How can a small helical protein grip a surface where greasy side chains, a glycine-containing loop and charged groups lie side by side? Covering hydrocarbon is generally favorable, but each polar group taken out of water needs a new partner. Here that surface belongs to a hydrogenase maturation protease from Alphaproteobacteria, and the binder is a 72-residue minibinder that approaches it with two helices.

Target sequence: MRIRVIGVGNLDRGDDGAGRAVARRLRATELKGIEVAEQEGEATSLLNQFEGADLVYLVDACLSGAPAGAIHRFDAAAAPLPGKIANFSSHGFGLAAAVELARTLGALPPRCIVYAIEGENFAVGVHLSGAVQTAVETVTAELISLISRQ

Starting binder: MSLFSRLSKREKKIFREVLRIIESEMRELRERLSEDDLSPAEQEFLRRRIDRADEEVIEILDYVIRYLARRR

Predicted complex (target, then binder):
């Protein structure tokens, strides 16, 4: 079984680095049986990362009106992602649009779980906010637990 | 003969759905940019995002055509 974790975002833009922070924490654990990728979220890069994967975890920041640090979990293989989750990252198309492209092509992995971490500060050069740092730790621990049970 | 012209009727239907997804996303981005509540920094951020998305359109369409042709 090929498991891939994709941390999406821009580390130089505050809370937009949340997904990549999760990926970096996972990579540091040296957990076996997974592939970890970091990228800014270009749609073709995501589509390439879906190829050959049986289970994908996508981790990204969002801005949907929920409190900072809130964690949203979606099974993209079971239903379309909600249209109201705003993607405040610097990516061209949002993660939701890239997932829908993959679904339309029949290229979405059979298991595709999206973690969206609510951010609050996306300024250039700032660190992750405290609420987002806590959410990064929570998502990282959850992924370790889920992957260890695969 | 172009890769697009070699696609089947079903593959061309899929390609047209991809175009609708792209058009919908681009429309939403441009509508956001036209709103009166944006700071100058937010406007610049959205303009950069729209420019990048415009460049992605070509890459996405090329990827999709090649993806569909490859699967035959």
């Amino acid at each position: 079984m090929r498991i891939r974790v994709i941390g999406v975002g821009n580390l130089d833009r505050g809370d937009d680095g949340a997904g990549r922070a999760v990926a970096r924490r996972l990579r540091a654990t040296e957990l076996k049986g997974i592939e970890v990728a970091e990228q800014e979220g270009e749609a073709t890069s995501l589509l390439n990362q879906f190829e050959g994967a049986d289970l994908v975890y996508l981790v990204d920041a969002c801005l949907s009106g929920a409190p900072a640090g809130a964690i949203h979990r979606f099974d993209a293989a079971a239903a379309p992602l909600p249209g109201k989750i705003a993607n405040f990252s610097s990516h061209g198309f949002g993660l939701a649009a890239a997932v829908e492209l993959a679904r339309t092509l029949g290229a979405l992995p059979p298991r595709c779980i999206v973690y969206a971490i609510e951010g609050e500060n996306f300024a250039v050069g700032v660190h992750l906010s405290g609420a987002v740092q806590t959410a990064v730790e929570t998502v990282t621990a959850e992924l370790i637990s889920l992957i260890s049970r695969q | 003969m172009s890769l697009f012209s070699r696609l089947s009727k079903r593959e061309k239907k899929i390609f047209r759905e991809v175009l609708r997804i792209i058009e919908s996303e681009m429309r939403e981005l441009r509508e956001r940019l036209s709103e009166d509540d944006l700071s100058p920094a937010e406007q610049e951020f959205l303009r950069r995002r729209i420019d990048r998305a415009d460049e992605e359109v070509i890459e996405i369409l090329d990827y999709v055509i090649r993806y569909l042709a490859r699967r035959r």

All structures and outcomes here are computed, and none has been measured. Every mutation is in the binder, and each variant is compared with the baseline, the best design so far.

## Variant 1

Q: How does Arg49Tyr + Glu56Ile change predicted affinity for the target?

A: It probably lowers it greatly. On the binder's second helix, Arg49 hydrogen-bonds to the backbone of target Gly92, and Glu56 to that of Ala43 and Phe93. Neither replacement keeps a steady contact, and the binder docks differently. Losing both polar anchors may explain this.

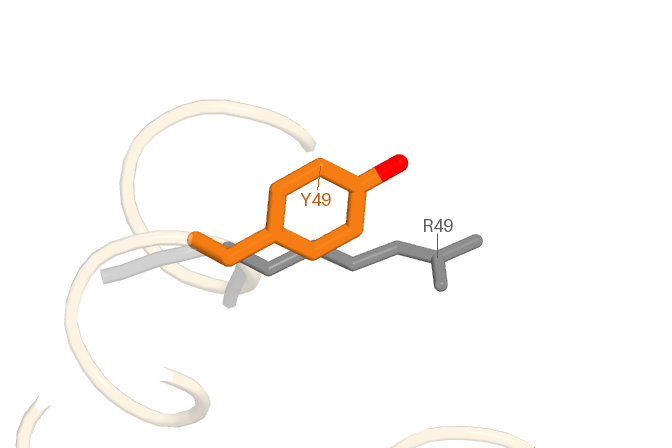
Arg49Tyr, with the old binder laid onto the new pose and no target residue near enough to draw; close-ups show old side chains gray, new ones orange and target residues blue. In every panel, a dashed line is a polar contact in that particular model; the description keeps to bonds found in a majority of the models.

## Variant 2

Q: What would you expect Arg49His + Ala53Ser to do to binding strength?

A: Probably weaken it sharply. His49 rests against target His91 but lacks arginine's bond to Gly92. Ser53 adds hydrogen bonds to the target's Gly92 and Phe93 backbone, which apparently cannot compensate, and binder Phe45 and Val57 each lose a contact.

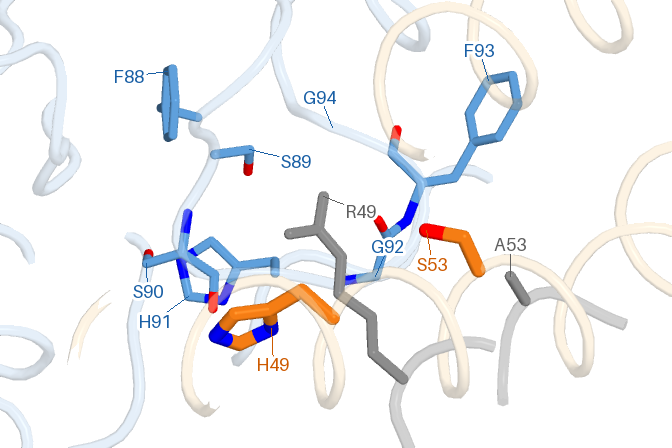
Arg49His + Ala53Ser beside the target loop from Phe88 to Gly94.

## Variant 3

Q: Does Ile60Glu + Tyr67Trp hurt predicted binding?

A: Yes, badly. In the baseline, Ile60 sits among target Ala43, Phe93 and Leu101, while Tyr67 lies against Leu105 and Ala107. The variant has no reliable docked structure. Burying a carboxylate among nonpolar groups is a plausible cause, though tryptophan's bulk could contribute.

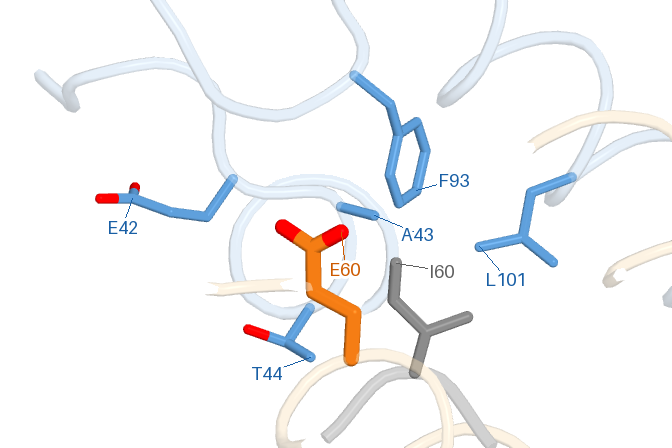
Ile60Glu with target Ala43, Thr44, Phe93 and Leu101.

## Variant 4

Q: If the binder carried Ile22Tyr + Met26Val, would its modelled binding get stronger?

A: No, it would weaken considerably. Both first-helix positions touch target Phe93. Tyr22 still does, but the shorter Val26 only grazes it, and binder Glu56 loses its bond to the Phe93 backbone. The reshaped pair seems to fit that ring poorly.

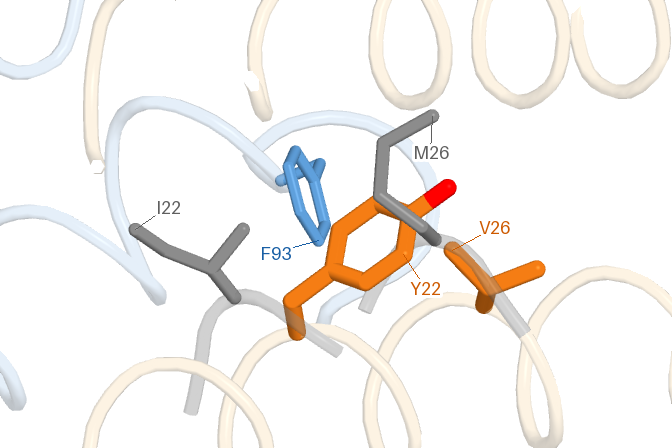
Ile22Tyr + Met26Val around target Phe93.

## Variant 5

Q: Weaker or stronger in prediction: the binder with Ile60Lys?

A: Much weaker. Isoleucine's fit against target Ala43, Phe93 and Leu101 gives way to a complex that cannot be placed with confidence. This mutation stands alone, and together with the earlier glutamate it suggests that this nonpolar spot resists charge of either sign.

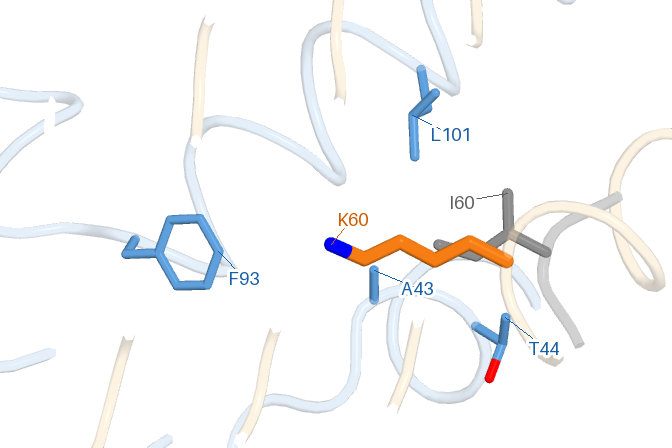
Ile60Lys with target Ala43, Thr44, Phe93 and Leu101.

## Variant 6

Q: How does Glu56Asn + Tyr63Val change computed affinity?

A: It probably lowers it a great deal. Asn56, shorter and neutral, keeps none of glutamate's contacts steadily. Val63 touches target Thr44 but not Leu47, which tyrosine also covers, and binder Ile60 leaves Ala43. Both replacements may lack reach.

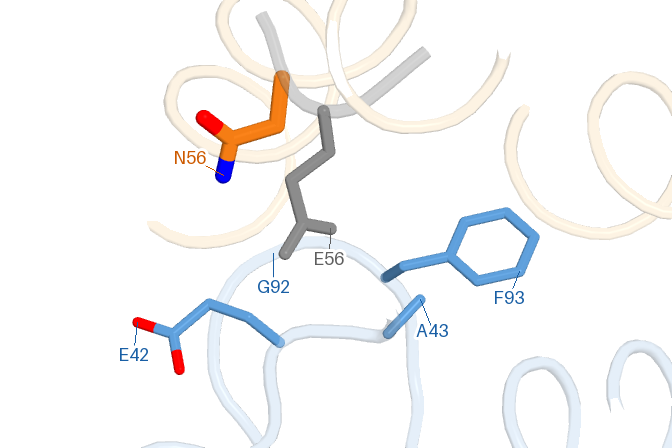
Glu56Asn with target Glu42, Ala43, Gly92 and Phe93.

## Variant 7

Q: What should Glu56Gln + Val64Asn do to the strength of binding?

A: It is predicted to weaken it severely. Glutamine keeps glutamate's length without the charge that suits backbone NH groups, and asparagine puts an amide where valine meets target Leu105. Either could be responsible, as no dependable pose emerges to tell them apart.

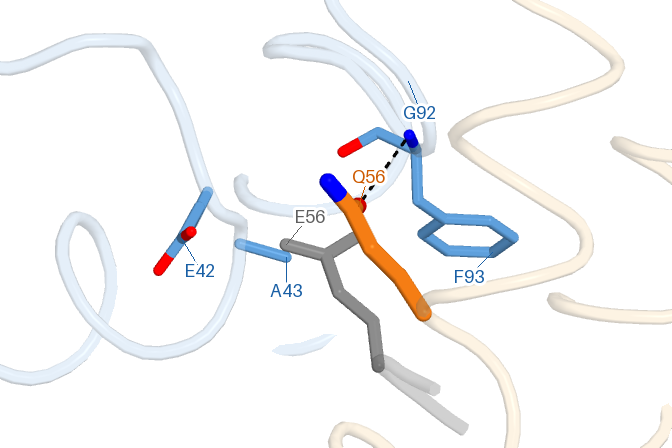
Glu56Gln near target Glu42, Ala43, Gly92 and Phe93.

## Variant 8

Q: Does Ile22Leu + Glu56Asp hurt modelled binding?

A: No, it is essentially unchanged. Leu22 keeps target Phe93 and adds Leu101. Asp56 loses the backbone bonds and merely brushes target Glu42, while binder Arg49 and Arg52 gain loop contacts. Gains may offset losses, so Glu56's bonds are not indispensable. The baseline remains the starting design.

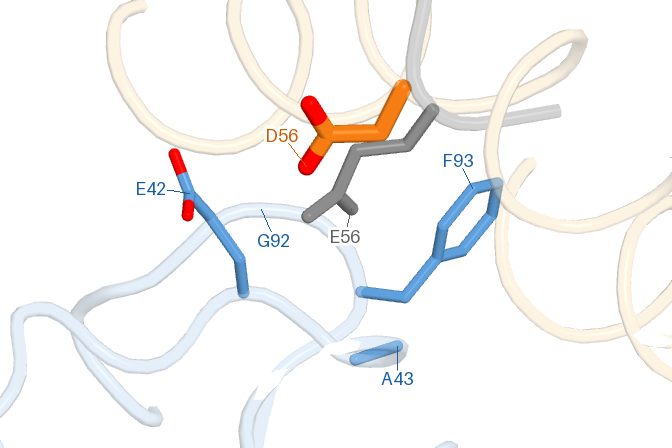
Glu56Asp with target Glu42, Ala43, Gly92 and Phe93.

## Variant 9

Q: With Ile21Ser + Ala53Trp, would predicted binding get stronger?

A: No, it would weaken instead. Ile21 spans target Glu100, Leu101 and Thr104, none of which serine holds steadily. Trp53 keeps Phe93 but loses Gly92, and binder Glu25 and Met26 come away from Phe93. Perhaps one side chain is too small and the other too large.

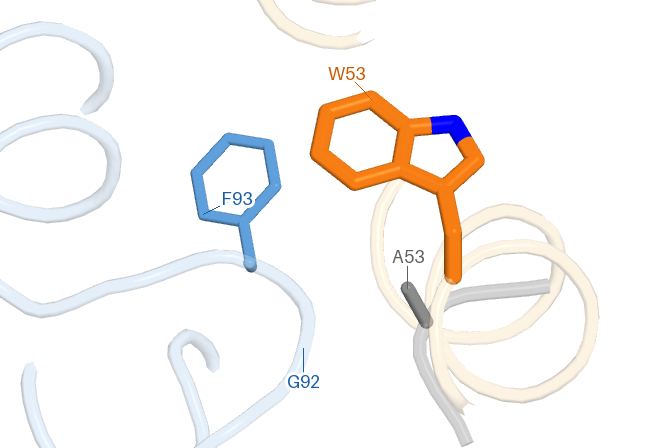
Ala53Trp against target Gly92 and Phe93.

## Variant 10

Q: Weaker or stronger, as computed: the binder with Tyr63Val?

A: Weaker. Valine retains target Thr44 but loses Leu47, and binder Val57 slips off Phe93. The long aromatic side chain seems to supply useful coverage. The drop is smaller than in variant 6, suggesting that Glu56Asn adds its own cost there.

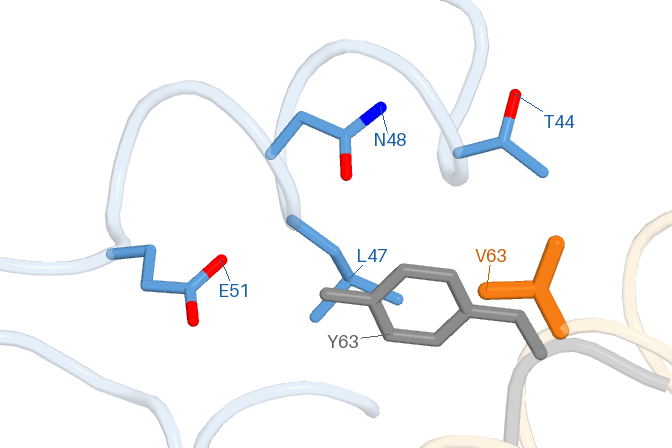
Tyr63Val facing target Thr44, Leu47, Asn48 and Glu51.

## Variant 11

Q: How does Glu59Phe + Tyr63Asp change expected affinity?

A: It probably lowers it steeply. Glu59 hardly reaches target Thr44, and Phe59 finds no lasting partner. Asp63, like valine, keeps Thr44 and loses Leu47, and it may also be repelled by target Glu51. Binder Glu56's bond to Phe93 disappears too.

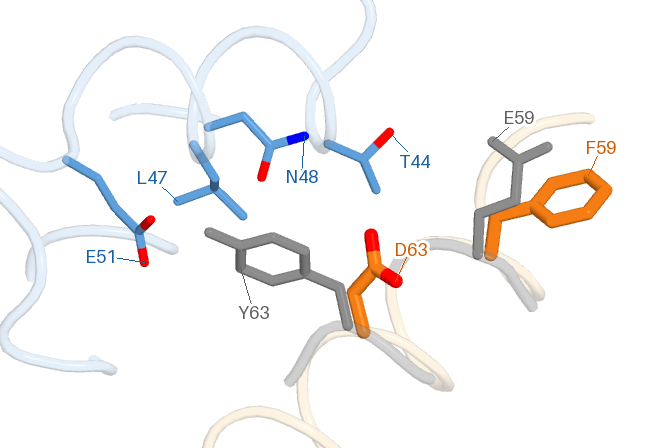
Glu59Phe + Tyr63Asp near target Thr44, Leu47, Asn48 and Glu51.

## Variant 12

Q: What would you expect of Glu25Ile + Tyr67Phe for binding strength?

A: It probably strengthens it. Glu25 holds a charge against nonpolar target Phe93 and Ala97; isoleucine keeps both contacts and adds Ile85. Phe67 preserves tyrosine's contacts with Leu105 and Ala107. Better hydrophobic matching is a likely reason, although neither mutation is tested alone. Both enter the baseline.

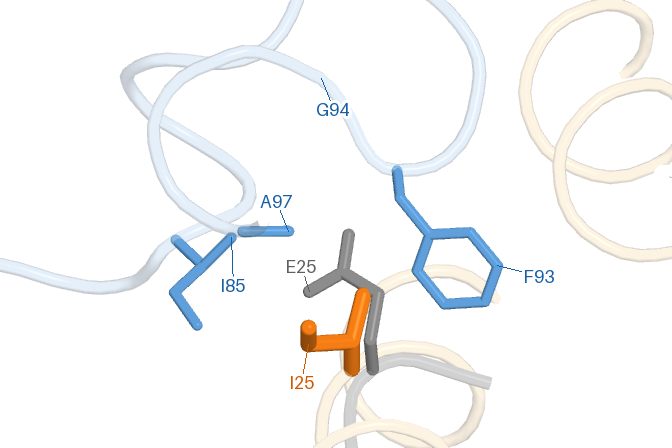
Glu25Ile among target Ile85, Phe93, Gly94 and Ala97.

## Variant 13

Q: Does Arg52Glu + Arg70Val hurt computed binding?

A: Yes, it does. The second-helix arginines form salt bridges, Arg52 with target Glu42 and Arg70 with target Glu51. Glu52 pairs with target Arg13 instead and hydrogen-bonds to His91, while Val70 has no steady partner. The new pairing apparently falls short of the old ones.

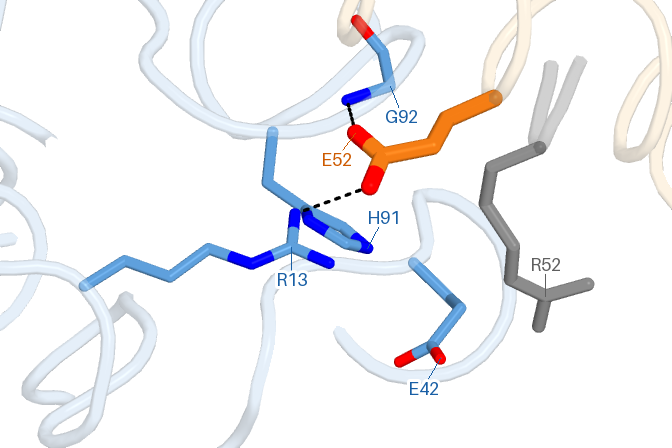
Arg52Glu with target Arg13, Glu42, His91 and Gly92.

## Variant 14

Q: If the binder carried Arg49His + Arg52Leu, would the model have it bind more strongly?

A: No, far more weakly. Baseline Arg49 now lies along target Ser89 to Gly92, bonding to the backbone of Ala86 and Gly92. Histidine is probably too short for that, and leucine cannot make Arg52's salt bridge. The variant's placement is too uncertain to assign contacts.

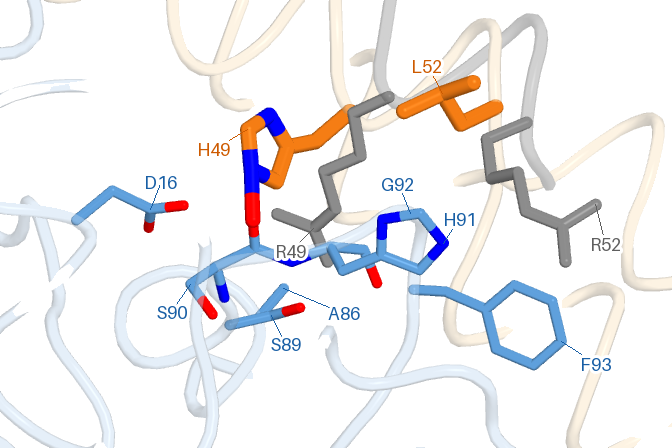
Arg49His + Arg52Leu near target Asp16, Ala86 and Ser89 through Phe93.

## Variant 15

Q: Weaker or stronger in the model: the binder with Val18Asp + Val57Trp?

A: Stronger. Asp18, on the first helix, keeps valine's contact with target Leu101 and adds a hydrogen bond to Thr104. Trp57, on the second, offers Phe93 a broad ring in place of a small branch. Either could help, and several other contacts shift as well. Both mutations are carried forward.

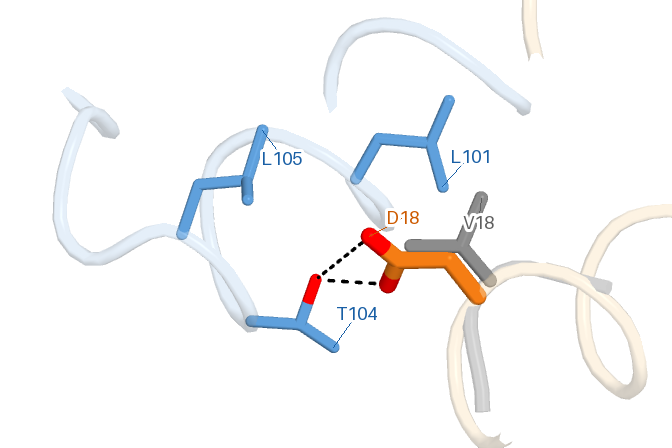
Val18Asp beside target Leu101, Thr104 and Leu105.

## Variant 16

Q: How does Ile22Leu change predicted affinity?

A: It probably raises it. Both isomers touch target Phe93 and Leu101 in this baseline, so local contacts do not explain the gain. Leucine's shape may seat the first helix better: binder Ile25 regains target Ile85 and Glu28 bonds to the Ala86 backbone, although Arg70 loses its salt bridge. Leu22 joins the baseline.

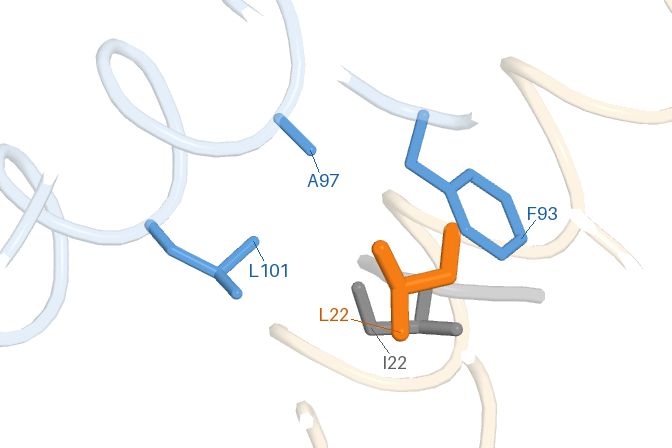
Ile22Leu with target Phe93, Ala97 and Leu101.

## Variant 17

Q: What might Leu29Trp + Leu68Asn do to binding strength?

A: Probably weaken it drastically. Leu29 meets target Ala86 and Leu68 meets Leu105, at opposite ends of the hydrophobic surface. Tryptophan may crowd the loop, and asparagine gives up a greasy contact, but without a credible pose both explanations are tentative.

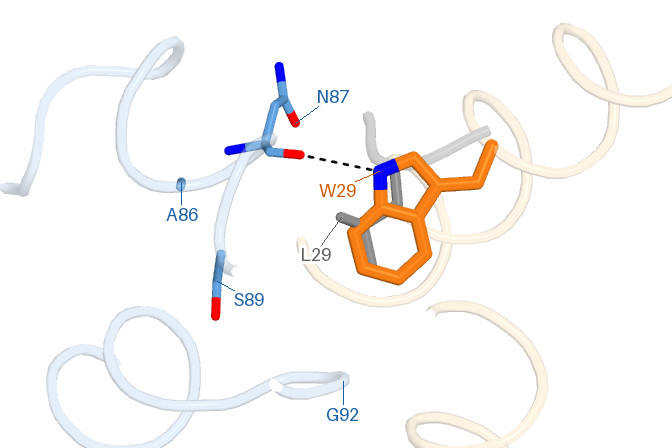
Leu29Trp near target Ala86, Asn87, Ser89 and Gly92.

## Variant 18

Q: Does Ile21Val + Arg49Ile hurt binding in the prediction?

A: Yes, heavily. Valine shortens the side chain lying on target Glu100 and Leu101. Isoleucine cannot donate Arg49's hydrogen bonds to the backbone of Ala86, Ser89 and Gly92, which looks the greater loss. The model settles on no trustworthy arrangement.

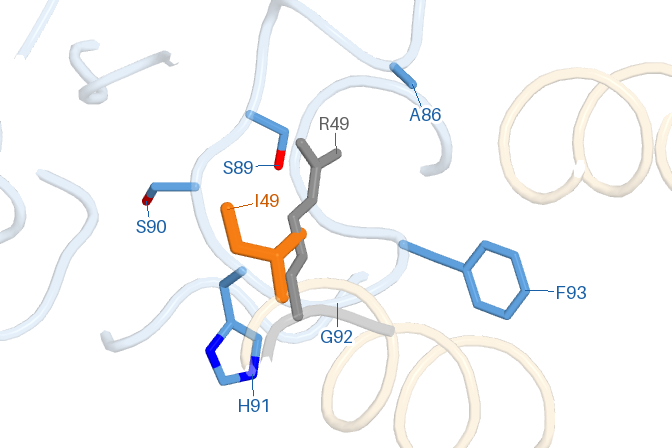
Arg49Ile, laid onto the earlier design's pose, with target Ala86 and Ser89 through Phe93.

## Variant 19

Q: Would Asp18Lys + Met26Asp make the computed binding stronger?

A: No, it would weaken markedly. Lys18 touches more of the target than aspartate, adding Leu105 and a bond to the Thr104 backbone. However, Asp26 sets a charge against Phe93 in place of methionine, and binder Ile21 loses Glu100 and Leu101. Those costs may outweigh the added contacts.

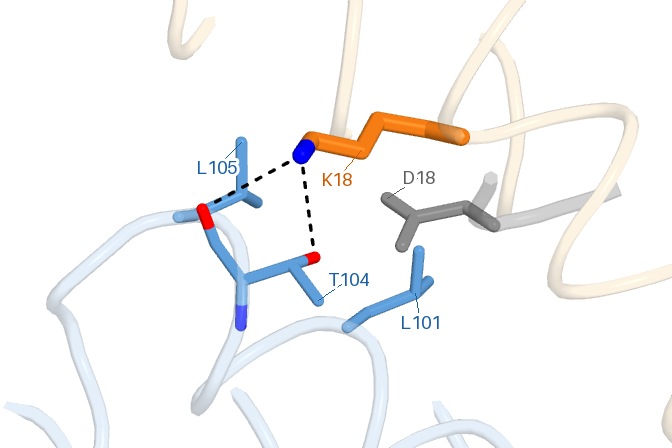
Asp18Lys beside target Leu101, Thr104 and Leu105.

## What the target wants

The best design is variant 16, carrying Val18Asp + Ile22Leu + Glu25Ile + Val57Trp + Tyr67Phe. It is predicted to bind far better than the starting design, with a confidently modelled interface.

Final binder: MSLFSRLSKREKKIFREDLRILESIMRELRERLSEDDLSPAEQEFLRRRIDRADEEWIEILDYVIRFLARRR

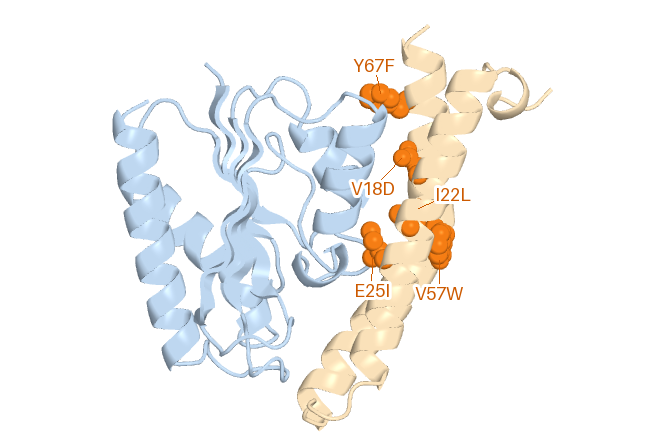
The whole final complex, with the target pale blue, the binder pale orange and side chains that differ from the start as orange spheres.

The predictions favor a hydrophobic enclosure for target Phe93, built from binder Leu22, Ile25, Met26, Ala53, Trp57 and Ile60. They also favor nonpolar cover for target Leu101 and Leu105 from binder Ile21, Val64, Phe67 and Leu68, and a long aromatic side chain at 63 to reach target Leu47. Single mutations support the choices at 22, 60 and 63; the others rest on paired changes.

Around that core, the favored polar residues have specific partners. Binder Arg49 and Glu56 bond to the target's backbone, Arg52 pairs with target Glu42, and Asp18 bonds to target Thr104. Every variant that replaces Arg49 fares much worse, though each carries a second mutation. At 56, only aspartate, accompanied by Leu22, holds level.

The predictions argue against charge at 60 and shortening at 63. More tentatively, they disfavor charge at 26, small polar residues at 21, 64 and 68, and bulky rings at 22, 29 and 53. An extra hydrogen bond seems a poor trade if it disturbs the packing around Phe93 and Leu101.